Designing a minibinder against a YmaF family protein

The target was a YmaF family protein from Eubacteriales, possibly a single domain of it.

Target sequence: MENKLHSHSFAGKTSNTEDHIHQYSGKTDETSDQIGHIHYIEGSTTLEEGHVHYYRIATSPAIYVNGGHYHVYMGNANFAKNHVQILAGDTSFYKKN

Starting binder: DENREIFKLFIEIVDKLIDGKITPEELEERFKKMYKKLKSKDAKYFLNVMGAIIKRLAKEGDKKAIKSFKEFFKELMQ

The predicted pose of the binder on its target:
Amino acid sequence: MENKLHSHSFAGKTSNTEDHIHQYSGKTDETSDQIGHIHYIEGSTTLEEGHVHYYRIATSPAIYVNGGHYHVYMGNANFAKNHVQILAGDTSFYKKN
Amino acid sequence: DENREIFKLFIEIVDKLIDGKITPEELEERFKKMYKKLKSKDAKYFLNVMGAIIKRLAKEGDKKAIKSFKEFFKELMQ
Repeated sequence: MENKLHSHSFAGKTSNTEDHIHQYSGKTDETSDQIGHIHYIEGSTTLEEGHVHYYRIATSPAIYVNGGHYHVYMGNANFAKNHVQILAGDTSFYKKN
Repeated sequence: DENREIFKLFIEIVDKLIDGKITPEELEERFKKMYKKLKSKDAKYFLNVMGAIIKRLAKEGDKKAIKSFKEFFKELMQ
């Protein structure tokens, strides 16, 4: 069985809500490279305007291209300071060696 | 509302790219026009991020990847 556990890096900026943005970065959880697998991006944003947002967002199923794959995500971080902010982006590319 | 309309228009443009009815350059131009008409910061954020991803995929020419990307957004918006 050739399905090693793997993860992806992610980084981005939130939507601009209440005239501020947060940055975020990290690595997804690990899972095997089975057809249709997903990952979760999870963590907290940078501290901006006195607060952070926590997030846990499921990615798309793997999008295969060039003999490897990556994932897309779009979802909300938690409610904090009377608002939510959106995280949208893609992960780093993974290709088995 | 504006989010629903932007989602529909985004999918229509991606479908035209998949069908070979527009070029990647025409796709980019259509996204620029959409962006200038948007009022919502959230809609602008969506179009910026997702538009950049699809523009990259369009330059690579991988229709299967573009279709997978499109199907994700259709499922997300149900």

Every structure and binding outcome described here was predicted by computation, and none was measured.

Variant 1. Asp62Trp + Phe72Asn ranked far worse than the parent, here the starting binder, and was discarded. In the parent, loop residue Asp62 touched target Val65, and Phe72 on helix 4 lay against target Thr59, Ser60, Val72 and Tyr73. The variant could not be placed reliably. Replacing a broad ring with a small polar amide may have removed an anchor, although Trp62 could share the blame.

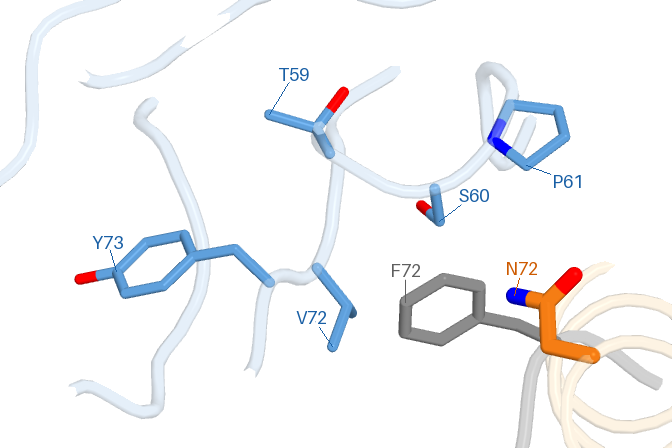
Phe72Asn overlaid on the parent's pose near target Thr59, Ser60, Pro61, Val72 and Tyr73, with the old side chain gray, the new one orange and target residues blue. The close-ups each come from a single predicted structure, whose polar contacts are dashed; the text counts only contacts that most of the models share.

Variant 2. Leu57Phe + Ser68Ile was predicted to bind worse and was dropped. On helix 3, Phe57 kept the leucine's contact with target Tyr70 and added target Ile63, which position 68 on helix 4 touched both before and after. No contact was lost, but two enlarged side chains may have crowded the same isoleucine.

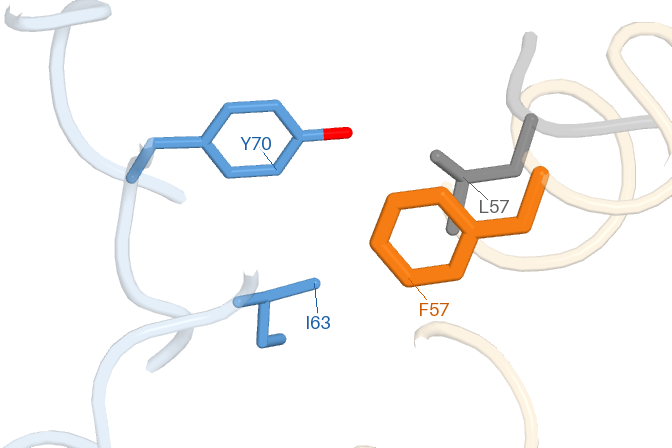
Leu57Phe beside target Ile63 and Tyr70.

Variant 3. Asp42Lys + Leu76Ile ranked far worse, leaving the parent in place. Asp42 on helix 3 had rested on target Ile86, and Leu76 on helix 4 on target Met74. With no dependable model of the new complex, the charge reversal could not be separated from the introduction of a beta-branched residue, which suits a helix less well than leucine.

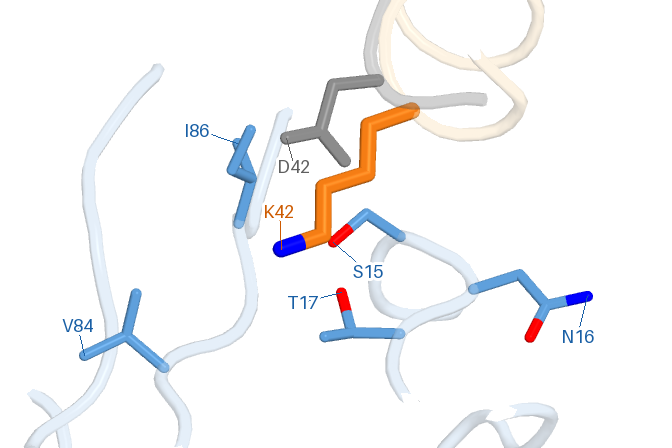
Asp42Lys overlaid on the parent's pose near target Ser15, Asn16, Thr17, Val84 and Ile86.

Variant 4. Tyr45Phe + Phe46Ile was predicted to bind better and became the parent. On helix 3, Tyr45 had hydrogen-bonded to the target backbone at Lys13, Ile86 and Ala88. Phe45 gave up those bonds but stayed against target Thr14, Ser15 and Ile86. Ile46 kept the old contact with target Met74 and added Ile86, while binder Met50 lost target Ala88 and binder Phe73 lost target Val72. A better nonpolar fit around Ile86 may have outweighed the losses, though neither mutation was tested alone.

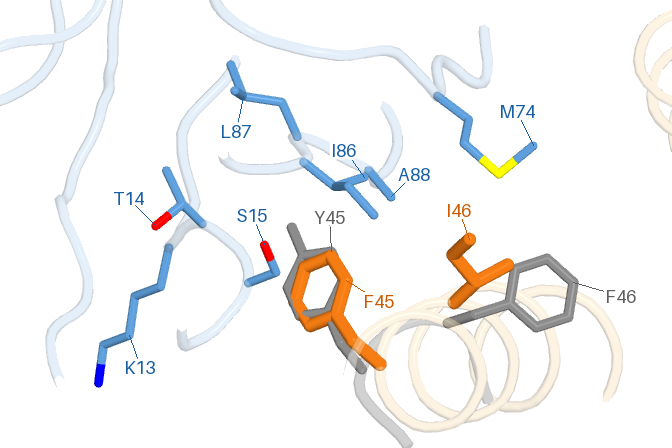
Tyr45Phe + Phe46Ile among target Lys13, Thr14, Ser15, Met74, Ile86 and Ala88.

Variant 5. Arg56Gln + Phe72Tyr ranked worse and was not kept. Arg56 on helix 3 had formed a salt bridge with target Asp90 and a hydrogen bond to target Tyr70, whereas the shorter, neutral glutamine made no lasting contact. Tyr72 retained the ring's packing, added target Tyr73 and hydrogen-bonded to the backbone of target Met74. The loss of arginine was therefore the likelier cause.

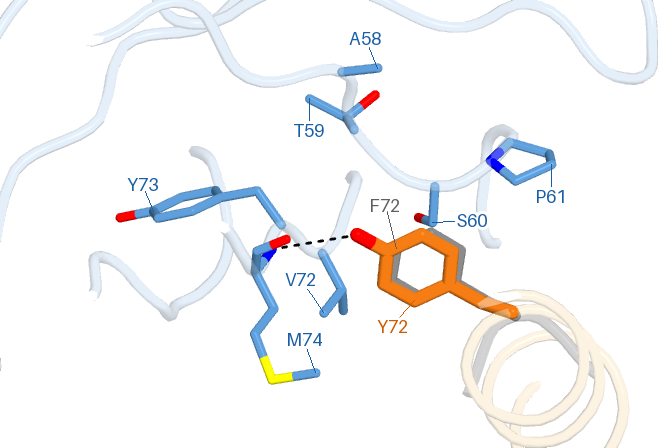
Phe72Tyr with target Thr59, Ser60, Pro61, Val72, Tyr73 and Met74.

Variant 6. Val49Ile + Asp62Trp gave worse predicted binding and was set aside. Position 49 on helix 3 still touched target Ala88, and Trp62 reached target Asn66 as well as Val65. Elsewhere, binder Met50 left target Val72 and binder Phe72 left target Thr59. The bulky loop residue may have gained its contact by shifting the helices.

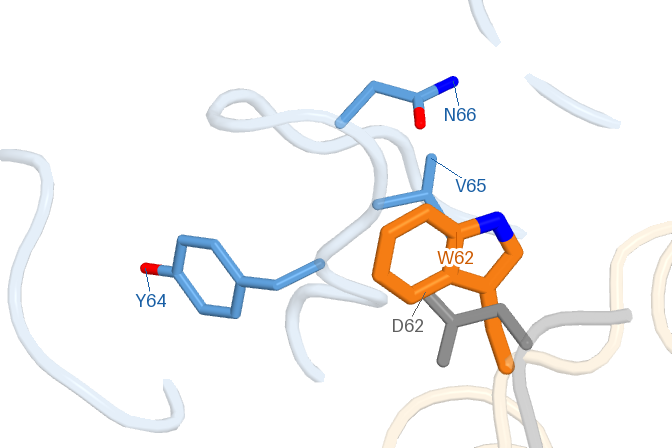
Asp62Trp near target Tyr64, Val65 and Asn66.

Variant 7. Arg56Ile + Phe72Leu ranked far worse and was rejected. No trustworthy pose emerged. Isoleucine could not reproduce the arginine's polar bonds to target Asp90 and Tyr70, and leucine offered less surface than the ring that had covered target Thr59, Ser60 and Val72. Either loss could have mattered.

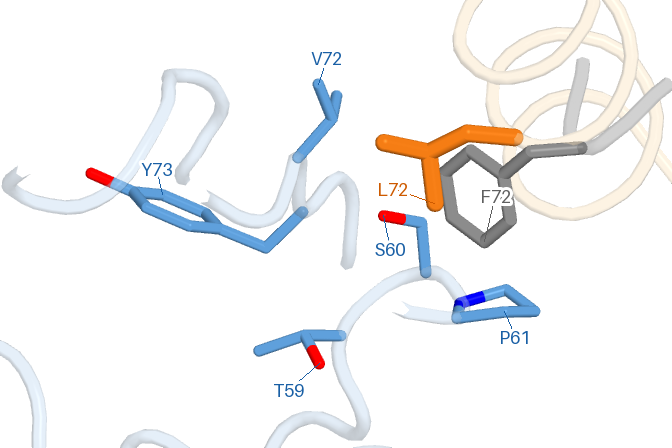
Phe72Leu overlaid on the parent's pose beside target Thr59, Ser60, Pro61, Val72 and Tyr73.

Variant 8. Val49Ile alone ranked about level with the parent, which was retained. Both side chains packed against target Ala88, so the extra carbon found no new partner. This pointed to Trp62 as the more probable liability in variant 6.

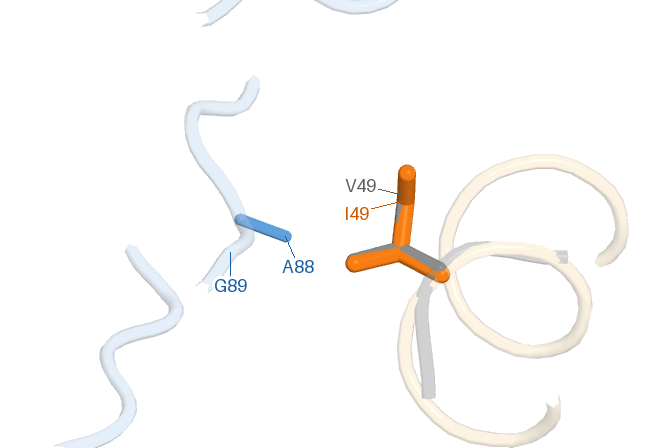
Val49Ile next to target Ala88 and Gly89.

Variant 9. Ile11Val + Asp42Asn was predicted to bind worse and went no further. Position 11 on helix 1 had no stable contact with the target in either form, and Asn42 touched target Ile86 as aspartate had. Binder Met50 regained target Ala88, while binder Phe72 lost target Thr59. These small shifts did not clearly explain the decline.

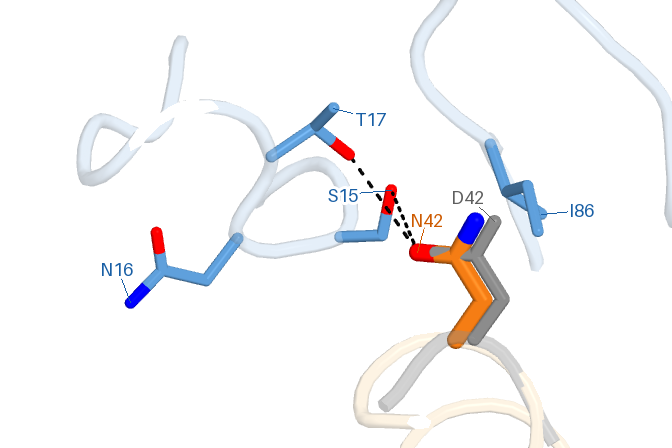
Asp42Asn with target Ser15, Asn16, Thr17 and Ile86.

Variant 10. Ala65Ile ranked far worse, so alanine stayed. On helix 4, Ala65 had only grazed target Ile63, Tyr64 and Val65. Isoleucine packed against the first two, but binder Met50, Ile53 and Phe72 lost target Val72, Asp90 and Thr59, respectively. The larger side chain probably acted as a wedge, showing that a lightly touching residue need not have room to grow.

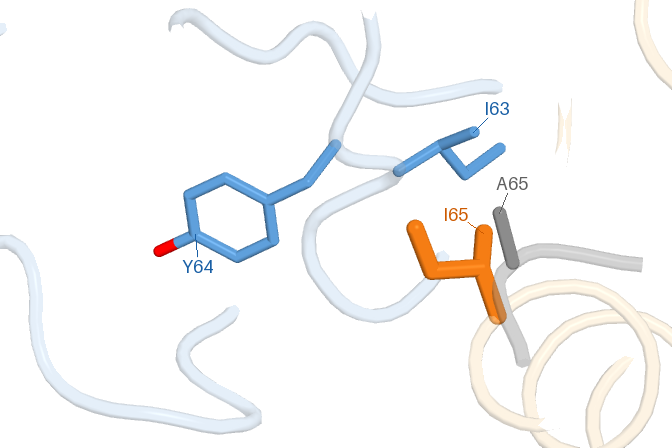
Ala65Ile beside target Ile63 and Tyr64, with the parent binder overlaid on the variant's pose.

Variant 11. Lys64Glu + Phe72Trp ranked better and was adopted as the parent. Neither lysine nor glutamate at position 64 on helix 4 held a contact with the target. Trp72 kept target Ser60 and Val72, let go of Thr59, and gained Pro61 and Tyr73. Its larger ring system plausibly suited this patch, since proline packs well against aromatic faces, but an indirect contribution from Glu64 remained possible.

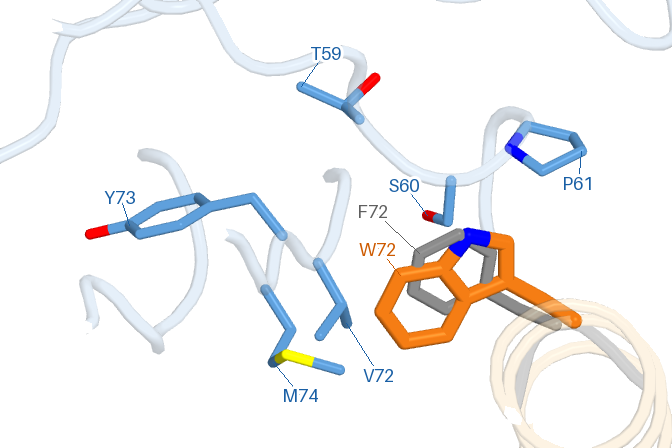
Phe72Trp among target Thr59, Ser60, Pro61, Val72, Tyr73 and Met74.

Variant 12. Ala65Leu was predicted to bind far worse and was discarded. Leucine pressed on target Ile63, which alanine had merely brushed. Binder Phe73 gained target Met74, but binder Met50, Ile53 and Asp62 lost target Val72, Asp90 and Val65, respectively. Since leucine favors helices yet fared as isoleucine had, the problem appeared to be size more than beta branching.

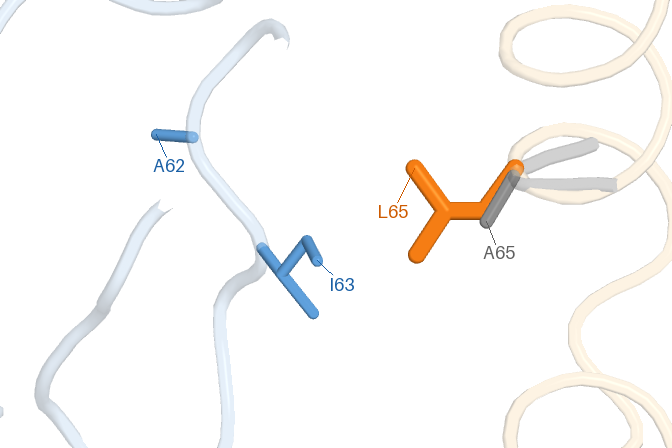
Ala65Leu near target Ala62 and Ile63, with the parent binder overlaid on the variant's pose.

Variant 13. Val49Ile, now on the Trp72 parent, left the ranking essentially unchanged and was not carried forward. Target Ala88 was again the only partner for either side chain, suggesting that valine already covered this small nonpolar spot.

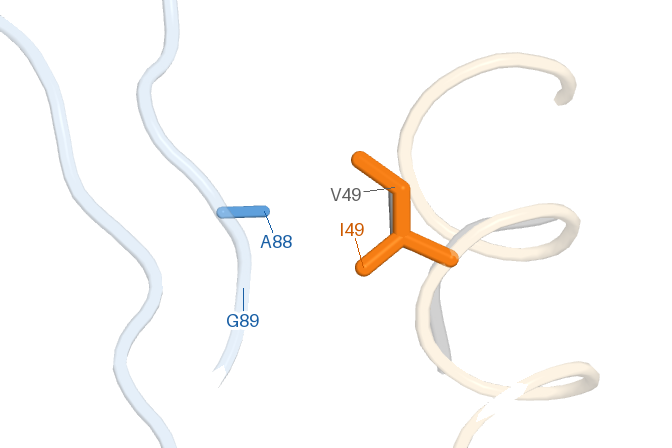
Val49Ile against target Ala88 and Gly89.

Variant 14. Ile46Met + Glu60Arg made no clear difference to predicted binding, and the parent stood. Methionine preserved the contacts with target Met74 and Ile86, and binder Phe73 took the place of binder Met77 against target Met74. At position 60 on helix 3, a faint contact with target Asn66 became one with Val65. That position seemed too peripheral for its charge to count for much.

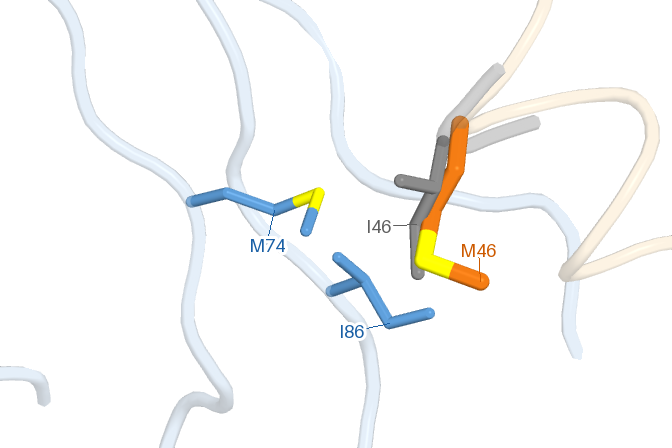
Ile46Met with target Met74 and Ile86.

Variant 15. Lys41Glu + Asp42Asn ranked about the same and was not adopted. Position 41 on helix 3 only skimmed target Asn16 with either charge, and position 42 stayed on target Ile86. Binder Phe73 gained target Met74 as binder Met50 lost target Val72. Although Lys41 had formed a salt bridge with target Asp19 in the starting design, this parent lacked it, which may explain the tolerance.

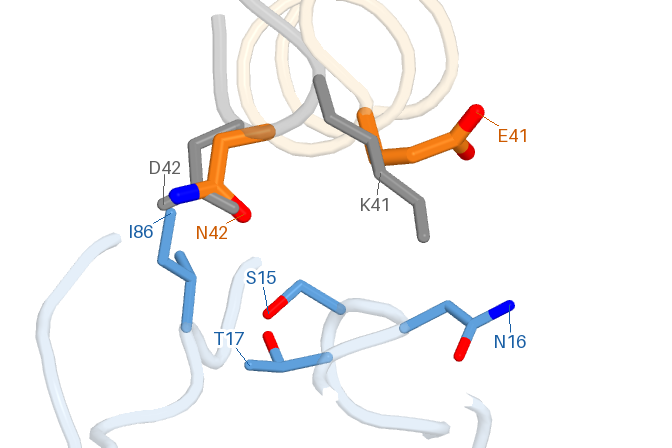
Lys41Glu + Asp42Asn near target Ser15, Asn16, Thr17 and Ile86.

Variant 16. Phe45Met + Leu76Asn ranked worse and was dropped. Met45 touched only target Ala88, giving up the ring's contacts with Thr14, Ser15 and Ile86. Asn76 still met target Met74, but set a polar amide against a nonpolar side chain. Binder Trp72 and Phe73 gained that methionine, while binder Ile46, Met50 and Asp62 lost target Ile86, Val72 and Val65, respectively. Both mutations plausibly weakened the hydrophobic packing.

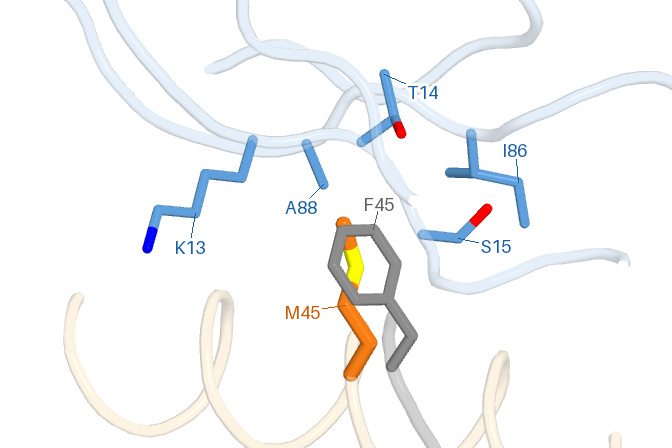
Phe45Met among target Lys13, Thr14, Ser15, Ile86 and Ala88.

Variant 17. Ser68Thr improved predicted binding and became the parent. Ser68 had no persistent contact in the preceding parent, whereas threonine packed against target Pro61 and Ile63. Binder Leu57 also reached target Ile63, and binder Trp72 and Phe73 reached target Met74, although binder Asp62 left target Val65. One added methyl group apparently filled a small gap, where the larger isoleucine of variant 2 may have been too much.

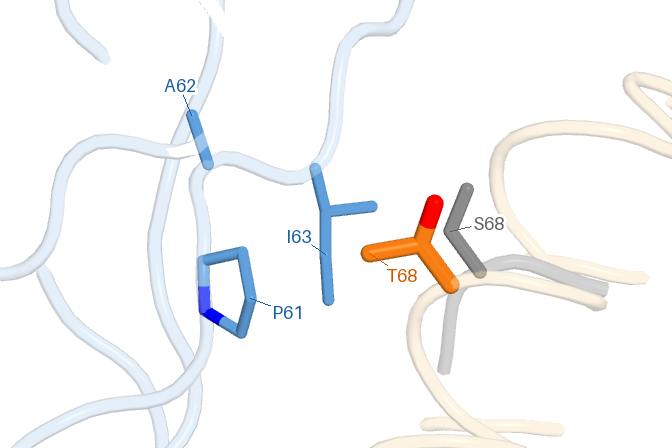
Ser68Thr beside target Pro61, Ala62 and Ile63.

Variant 18. Lys41Glu + Glu60His ranked on a par with the parent and was not kept. Lys41 had lightly touched target Asn16 and Asp19, and glutamate grazed only Asn16. His60 gave up slight contacts with target Val65 and Asn66. Binder Leu57 lost target Ile63 and binder Thr68 lost target Pro61, without evident cost. Both mutated positions again seemed marginal to the interface.

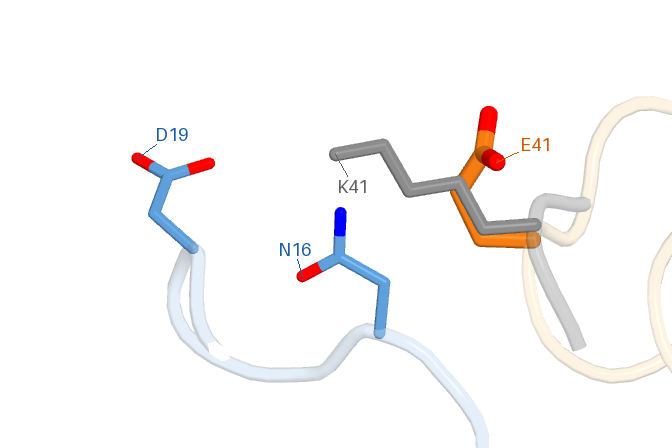
Lys41Glu near target Asn16 and Asp19.

Variant 19. With Ile53Val, predicted binding was about unchanged, and isoleucine was retained. On helix 3, Ile53 had reached target Val72, Gly89 and Asp90, while the shorter valine touched only Val72. That nonpolar contact may have been the one that mattered most.

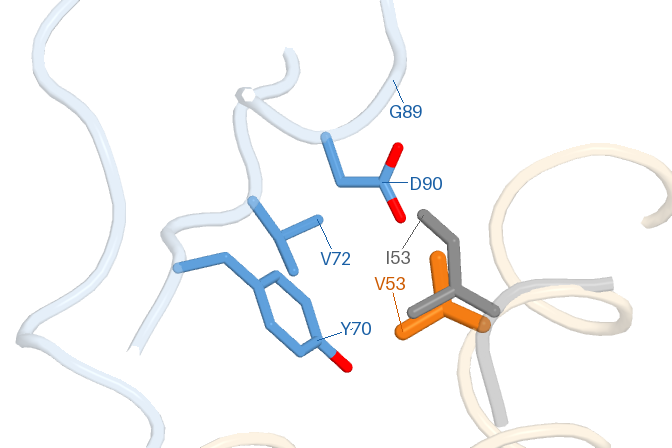
Ile53Val with target Tyr70, Val72, Gly89 and Asp90.

The best design overall was variant 17, which carried Tyr45Phe + Phe46Ile + Lys64Glu + Ser68Thr + Phe72Trp. It ranked far better than the starting binder, and its interface was predicted with confidence.

Final binder: DENREIFKLFIEIVDKLIDGKITPEELEERFKKMYKKLKSKDAKFILNVMGAIIKRLAKEGDKEAIKTFKEWFKELMQ

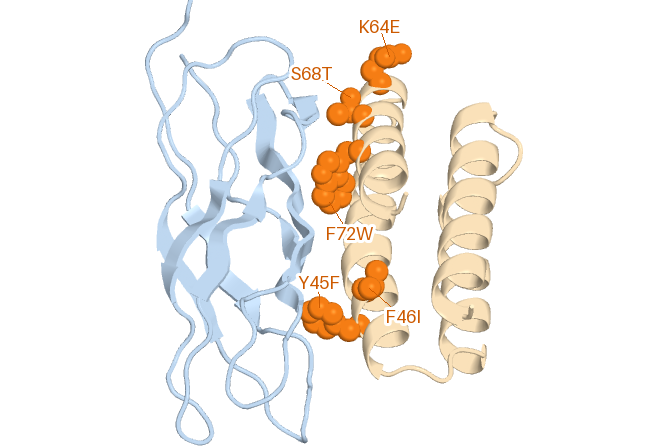
The whole final complex, with the target pale blue, the binder pale orange and side chains that differ from the start as orange spheres.

For this target, the predictions favored a largely nonpolar face on binder helices 3 and 4, laid across the target's strands. On helix 3, that meant Phe45 over target Thr14, Ser15, Ile86 and Ala88, isoleucine or methionine at 46 against target Met74 and Ile86, and valine or isoleucine at 49 and 53. Binder Met50 and Leu57 extended this surface, and Arg56 supplied a salt bridge to target Asp90. On helix 4, the predictions favored a small alanine at 65, threonine at 68 against target Pro61 and Ile63, and tryptophan at 72 spanning target Ser60, Pro61, Val72, Tyr73 and Met74. Binder Phe69 covered target Ile63 and Val72, while binder Phe73, Leu76 and Met77 gathered around target Met74.

The clearest thing to avoid was bulk at binder position 65. On evidence from paired mutations only, the predictions also disfavored removing Arg56, losing the aromatic ring at 45 or 72, replacing Leu76, enlarging 57 and 68 together, and placing lysine at 42 or tryptophan at 62. Binder positions 41 and 60 appeared tolerant of changes in charge.